Mutations in a minibinder designed against a phosphotransferase system enzyme IIB component

The target was a phosphotransferase system enzyme IIB component from Bacillaceae.

Target sequence: MKTIIVACSGALATSMVVASKVDRLLKDHKITATIVECRLTEIEEKRDQVDLIITTTNVYRSYGVPTLHGLPFLSGAGVSRVSDEILSYLT

Starting binder sequence: SPRLPGAGITEEELRRRIREAYRRSRSVEEFLRELERLIDRFGVAIIEYPEVFFQTIDEAAAEYAGKFSREELARLLERLEDIFERYRQ

Folding the sequences together gives this model.
């Protein structure tokens, strides 16, 4: 089973929206995965148990785990491309 | 017909205006109206700096913890996505 982090810089509102849309994508494709919301500052302590990171803000470091920018799920532009990328990491 | 761009705005000034709108607003509905006014006035910003809206809202929500619920803000973010879609058409 795969684990996905959805990470934001602050109050978790953007991560809540992105996590909801990722959950919908996985369900539509019959993929089971655990989705964990956290702040960017919490990723390092969790990364050993994580297969994919989706951020809702810019990140200027590597965590040694595949990392995607979730802006398309917030803006509505480029959703198909980011969705295909997520699926490629989980299948 | 094409959507007319609004006046230009720097990323820094846009952040300042969004944060101030968040602070002043007494409801998420009032805040959304303020965001719509900014987009109407500075419409090119959703092309050049779309991330600034989402990042600034998230930061302001952390700064003014408890002002609006996560659920209210999530619904606001979904409505903002609809506004972005309209301006891109």
């Amino acid at each position: 089973m795969k684990t996905i982090i959805v990470a934001c810089s602050g109050a978790l509102a953007t991560s809540m929206v992105v996590a909801s849309k990722v959950d919908r994508l996985l369900k539509d494709h019959k993929i089971t995965a655990t989705i964990v919301e956290c702040r960017l500052t919490e990723i390092e302590e969790k990364r050993d148990q994580v297969d994919l990171i989706i951020t809702t803000t810019n990140v200027y470091r590597s965590y040694g785990v595949p990392t995607l920018h979730g802006l398309p799920f917030l803006s509505g532009a480029g959703v198909s491309r980011v969705s295909d990328e997520i699926l490629s990491y989980l299948t | 017909s094409p959507r007319l761009p609004g006046a230009g705005i720097t990323e820094e000034e846009l952040r300042r205006r969004i944060r101030e709108a968040y602070r002043r607003s007494r409801s998420v509905e009032e805040f959304l109206r303020e965001l719509e006014r900014l987009i109407d006035r500075f419409g090119v910003a959703i092309i050049e700096y779309p991330e600034v809206f989402f990042q600034t809202i998230d930061e302001a929500a952390a700064e003014y913890a408890g002002k609006f619920s996560r659920e209210e803000l999530a619904r606001l973010l979904e409505r903002l996505e609809d506004i972005f879609e309209r301006y891109r058409q």

All structures and binding outcomes described here came from computation, and none was measured.

Each mutant was compared with its parent, the best design up to that point. The first carried D58N in binder helix 4, where the aspartate lay against target T14 and hydrogen-bonded to both its side chain and its backbone. This mutant was predicted to bind far worse. The asparagine gave up T14 and bonded to the backbone of target S9 instead. Since the two side chains are almost the same size, the missing negative charge was the likely cause.

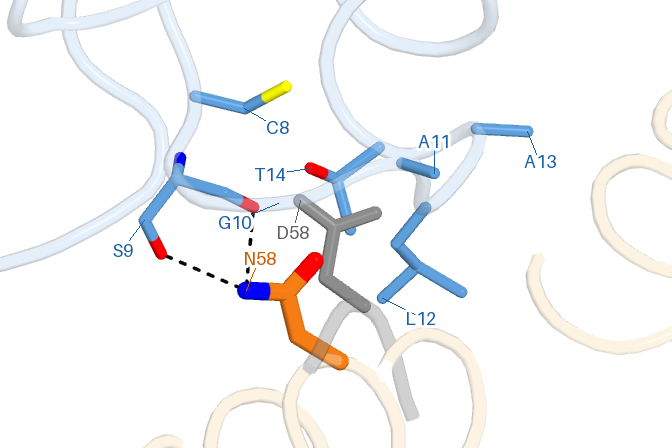
D58N beside target residues C8 to T14, with the old side chain in gray, the new one in orange and the target's residues in blue. The close-ups each come from a single predicted structure, whose polar contacts are dashed; the text counts only contacts that most of the models share.

E59A shortened the next residue of helix 4, a glutamate that only grazed target S9. The result was a poorer predicted binder. The alanine made no lasting contact with the target, although binder P50 picked up target L71 and binder A62 picked up target A11. These contacts did not explain the decline.

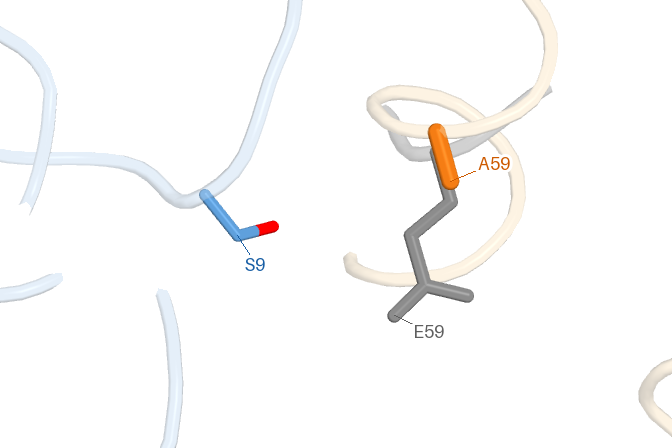
E59A and target S9.

D58Y put an aromatic ring in place of the aspartate bonded to target T14. Predicted binding was much worse, and the model could not place the binder reliably. A bulky, neutral tyrosine probably could neither fit the site nor accept hydrogen bonds as a carboxylate does.

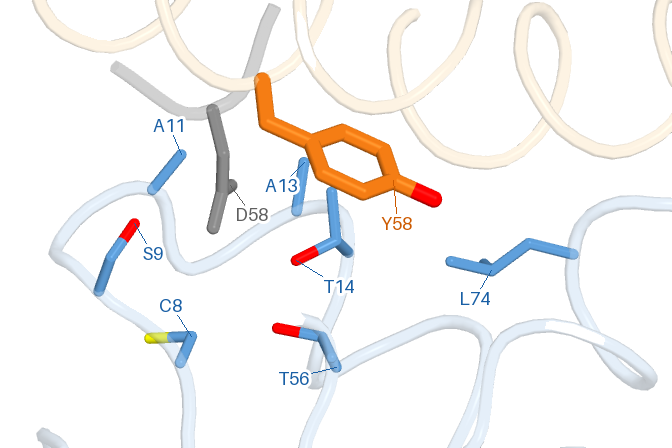
D58Y with target C8, S9, A11, A13, T14, T56 and L74.

In binder helix 5, E81 formed a salt bridge with target K21 and rested against target G76. The E81S mutant was predicted to bind worse. Serine hydrogen-bonded to the backbone of target L74, but the salt bridge was gone, as was the contact between binder F54 and target L71. A neutral hydrogen bond apparently did not make up for the ion pair.

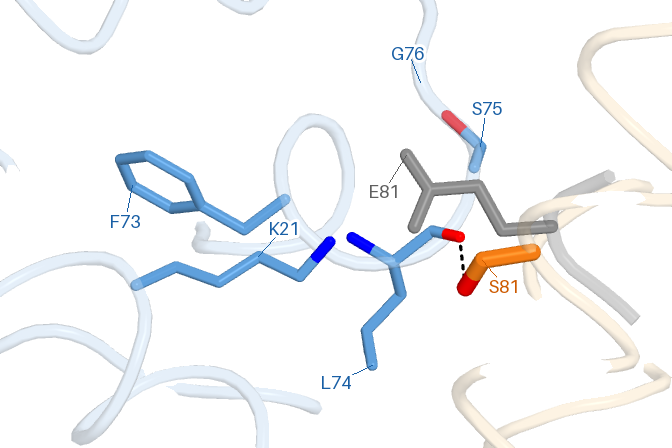
E81S with target K21 and F73 to G76.

D58F exchanged the aspartate and its hydrogen bonds to target T14 for a wholly nonpolar ring. It was a much poorer predicted binder, with no dependable bound structure. Phenylalanine offers no partner for backbone NH groups or a threonine hydroxyl, which may have left these target groups unsatisfied.

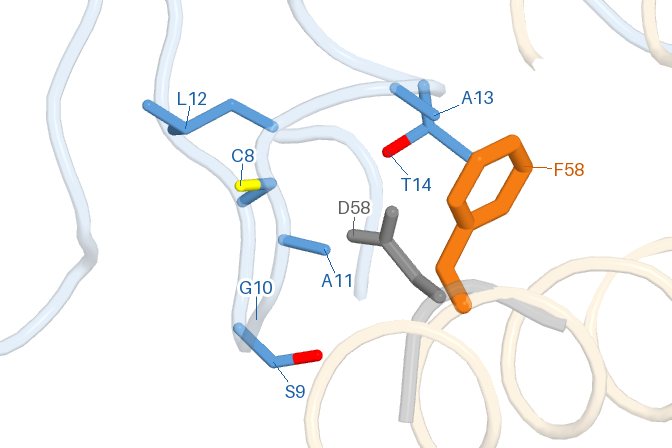
D58F laid onto the parent's pose, with target C8 to T14.

R70F altered a helix 5 arginine that hydrogen-bonded to the backbone of target L12, lay along L12 and M16, and paired with target E37. The mutant was predicted to bind far worse. Of these contacts, phenylalanine kept only M16. Binder P50 gained a contact with target L71, and the backbones of binder D58 and target A11 formed a hydrogen bond, but these evidently did not replace the arginine's polar interactions.

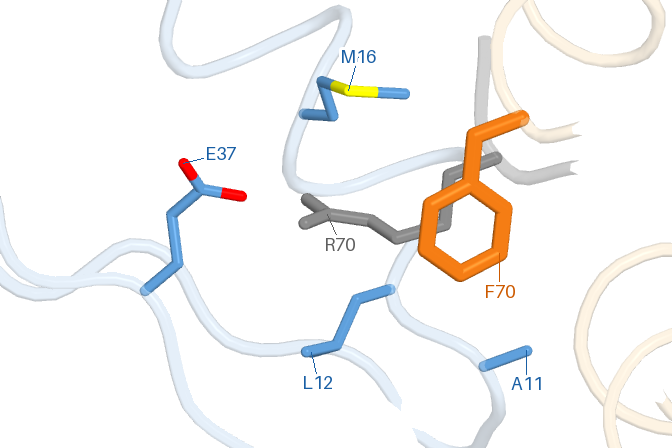
R70F with target A11, L12, M16 and E37.

Binder F54, in helix 4, sat against target L71, L74 and S75. With F54R, the design became a much poorer predicted binder, and its position on the target was uncertain. The likely reason was that a charged group had been brought onto a leucine-rich patch better suited to a hydrophobic ring.

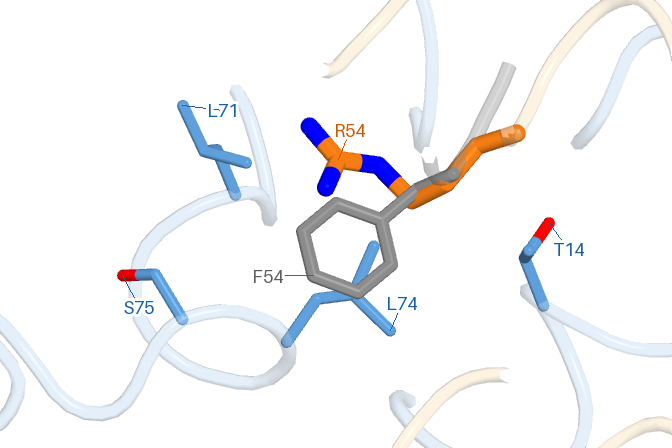
F54R with target T14, L71, L74 and S75.

D58E lengthened the acidic side chain bonded to target T14 by one methylene. This mutant was predicted to bind better and became the parent. The glutamate kept the bonds to T14, added others to the backbones of target A11 and L12, and fitted against target C8, A11 and T14. The extra length probably carried the carboxylate further into the loop leading into the T14 helix. Backbone NH groups commonly converge at such a helix start, making a favorable site for an anion.

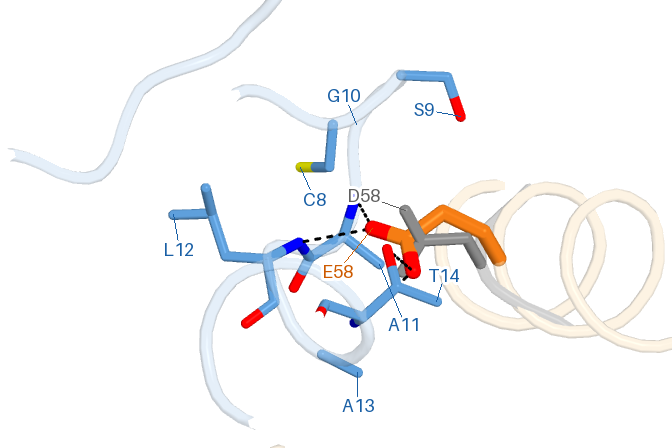
D58E with target C8 to T14.

E58V replaced that glutamate, which was bonded to target A11, L12 and T14, with a short, branched residue. The mutant was predicted to bind far worse, and no reliable complex emerged. As valine is small, bulk alone could not account for the losses at this position; the feature shared with asparagine, tyrosine and phenylalanine was the lack of a carboxylate.

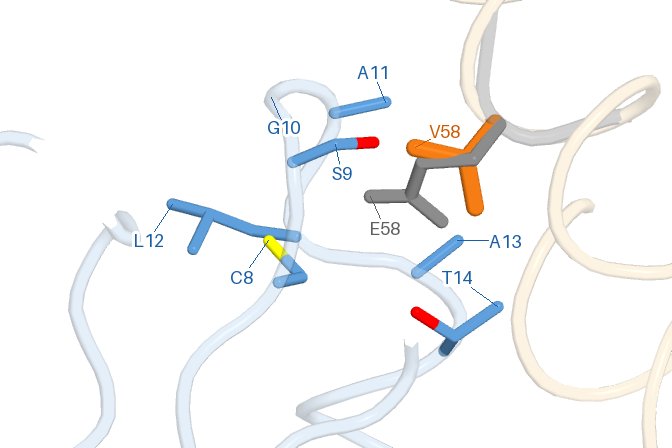
E58V laid onto the parent's pose, with target C8 to T14.

Q55N shortened a helix 4 glutamine that had hydrogen-bonded to target T57 in the starting design but only brushed target T57 and N58 in the current parent. It gave a poorer predicted binder. The asparagine made only faint contact with target T56 and T57. Binder P50 gained target L71 and S75, and binder E58 bonded to the backbone of target G10, while binder A74 lost target M16. These mixed shifts gave no clear reason for the outcome.

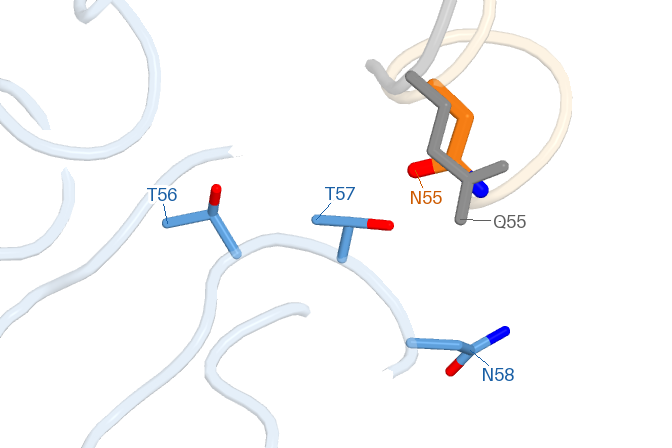
Q55N with target T56, T57 and N58.

R70H changed the arginine that spanned target L12, A13 and M16, bonded to the L12 backbone and formed a salt bridge with target E37. Binding was predicted to be much worse, and the model did not settle on a trustworthy arrangement. Histidine is shorter and mostly neutral, so, like phenylalanine, it probably lacked the reach and charge needed to engage E37.

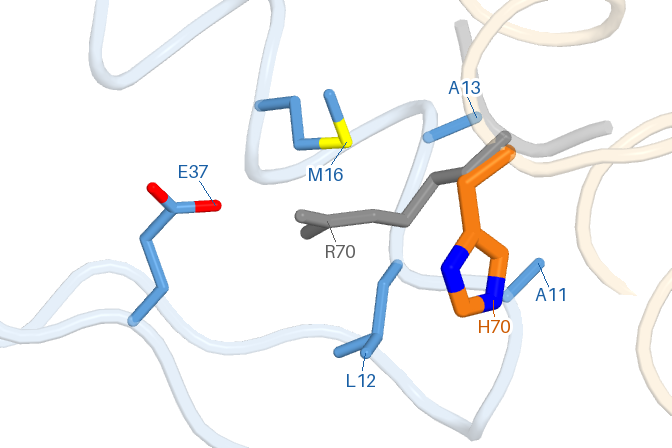
R70H with target A11, L12, A13, M16 and E37.

F84Y added a hydroxyl to the helix 5 phenylalanine that rested on target S75. The mutant was a far poorer predicted binder. Tyrosine still touched S75 and also reached target A77, and binder P50 gained S75. However, binder R88 lost its hydrogen bond to the S75 backbone, and binder A74 lost target M16. The added polar group may have been hard to accommodate here, disturbing the neighboring arginine.

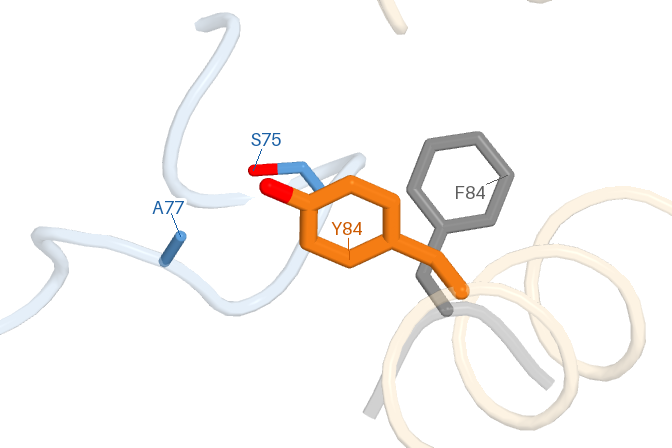
F84Y with target S75 and A77.

Q55D placed a short acid where the binder's glutamine made only light contact with target T57 and N58. It was a better predicted binder and was carried forward, so the parent now held both D58E and Q55D. The aspartate hydrogen-bonded to target T57, and binder E58 gained a bond to the backbone of target A13. Because the similarly sized asparagine had fared worse, the gain probably came from the carboxylate, a stronger hydrogen-bond acceptor, and not from shortening alone.

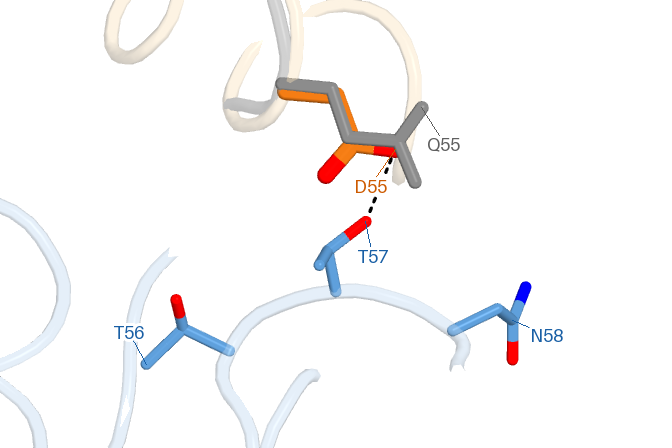
Q55D with target T56, T57 and N58.

Binder L73, in helix 5, made a nonpolar contact with target A13. The L73Y mutant was predicted to bind much worse. Tyrosine kept that contact, but binder D55 now touched target T57 without a hydrogen bond, and binder E58 lost its hold on target A11 while bonding to the S9 backbone. The larger ring may have shifted the binder enough to misalign both acids.

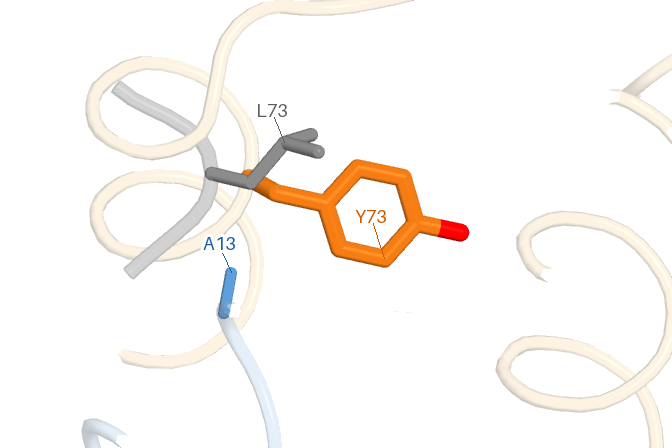
L73Y and target A13.

L77K introduced a positive charge one turn further along helix 5, where the leucine covered target A13, T14 and V17. A far poorer predicted binder resulted, with no well-defined placement on the target. This largely nonpolar surface offered no acidic partner, so burying a lysine against it was probably costly.

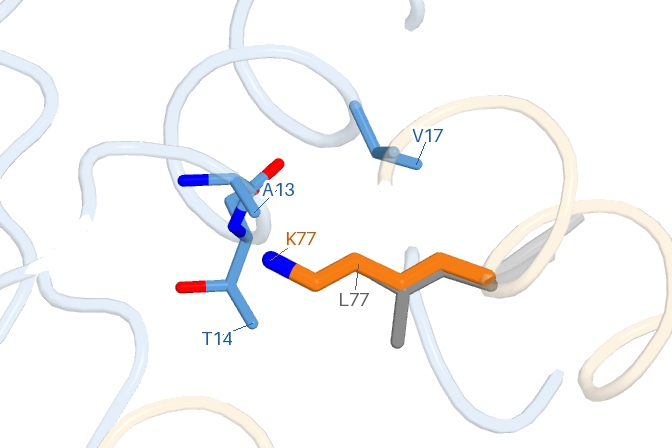
L77K laid onto the parent's pose, with target A13, T14 and V17.

F84T swapped the ring resting on target S75 for a small polar side chain. This mutant was predicted to bind far worse. Threonine hydrogen-bonded to the S75 backbone in place of the packing contact, and binder F54 lost target L71. Together with the tyrosine result, this suggested that nonpolar packing suited the position better than a hydroxyl did.

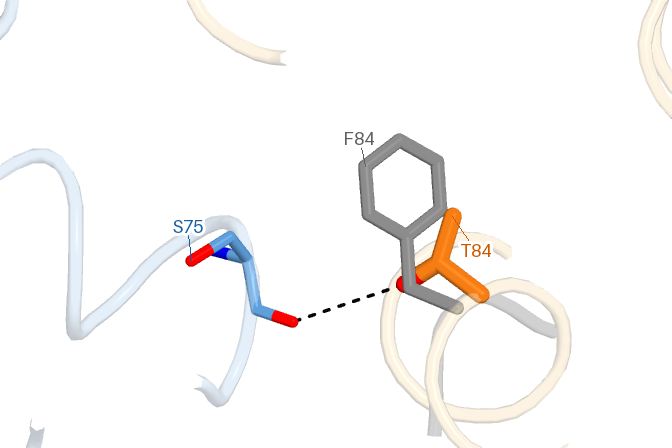
F84T and target S75.

F84I replaced the same phenylalanine, still lying against target S75, with a branched aliphatic residue. Predicted binding was about the same, and the parent was kept. Isoleucine preserved the S75 contact; binder P50 also reached S75, while binder E81 lost a contact with target L74. An aromatic ring therefore seemed unnecessary, provided the side chain was hydrophobic and reasonably large.

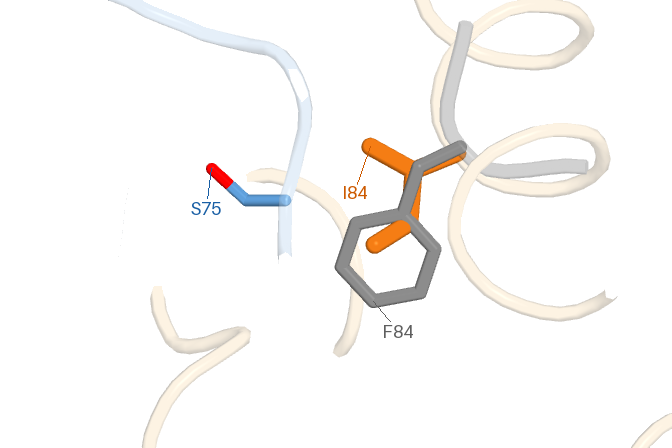
F84I and target S75.

E59Q removed the charge from the binder glutamate that lightly touched target S9. The mutant was predicted to bind about as well as the parent and was not adopted. Glutamine brushed S9 in the same way, and a few packing contacts elsewhere came and went. Given the decline with alanine, a long polar side chain may have mattered more than charge, although the two mutants had different parents.

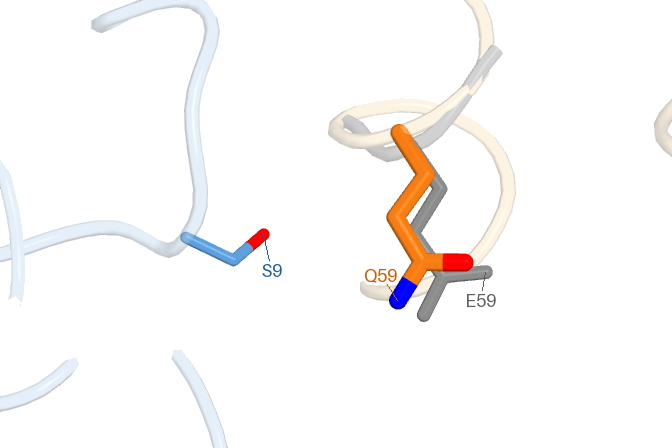
E59Q and target S9.

A62E put a long acid in place of the helix 4 alanine that lay against target G10. It was neither a better nor a poorer predicted binder, and the parent stayed unchanged. The glutamate kept the G10 contact and formed no new ones, suggesting that the added atoms had room but found no steady partner.

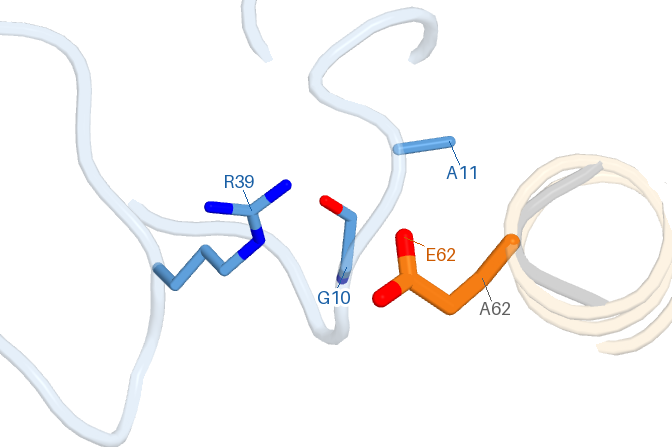
A62E with target G10, A11 and R39.

The best design overall carried D58E and Q55D. It was predicted to bind far better than the starting design, and its interface was modelled with confidence.

Final binder sequence: SPRLPGAGITEEELRRRIREAYRRSRSVEEFLRELERLIDRFGVAIIEYPEVFFDTIEEAAAEYAGKFSREELARLLERLEDIFERYRQ

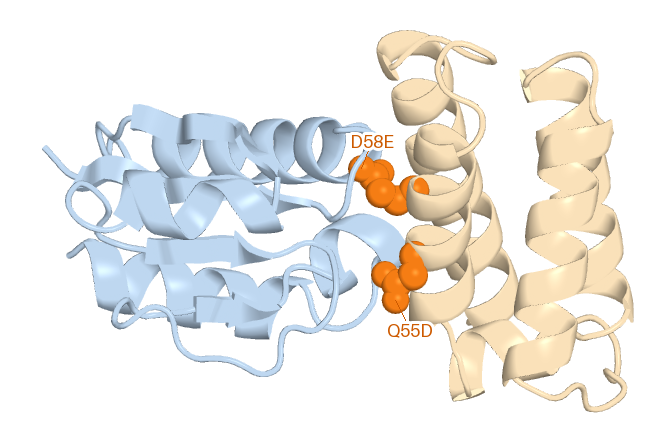
The final complex, with the target in pale blue, the binder in pale orange and the side chains that differ from the start as orange spheres.

For this target, the predictions favored above all a carboxylate at binder position 58, with glutamate preferred to aspartate, accepting hydrogen bonds from the target backbone between A11 and T14 and from the T14 side chain. They also favored aspartate at binder position 55, facing target T57. On either side, binder R70 paired with target E37 and bonded to the L12 backbone, and binder E81 paired with target K21; both positions appeared to need a long, charged side chain. Binder R88 bonded to the backbone of target S75 and G76 but was never varied.

Around these polar contacts, the predictions favored hydrophobic residues in the binder: F54 on target L71, L74 and S75, L73 on target A13, L77 on target A13, T14 and V17, and phenylalanine or isoleucine at position 84 on target S75. Binder position 59 tolerated glutamine and position 62 tolerated glutamate, without predicted gain. The changes to avoid in the binder were a neutral residue at 58, asparagine at 55, alanine at 59, loss of the charge at 70 or 81, a positive charge at 54 or 77, tyrosine at 73, and a hydroxyl-bearing side chain at 84.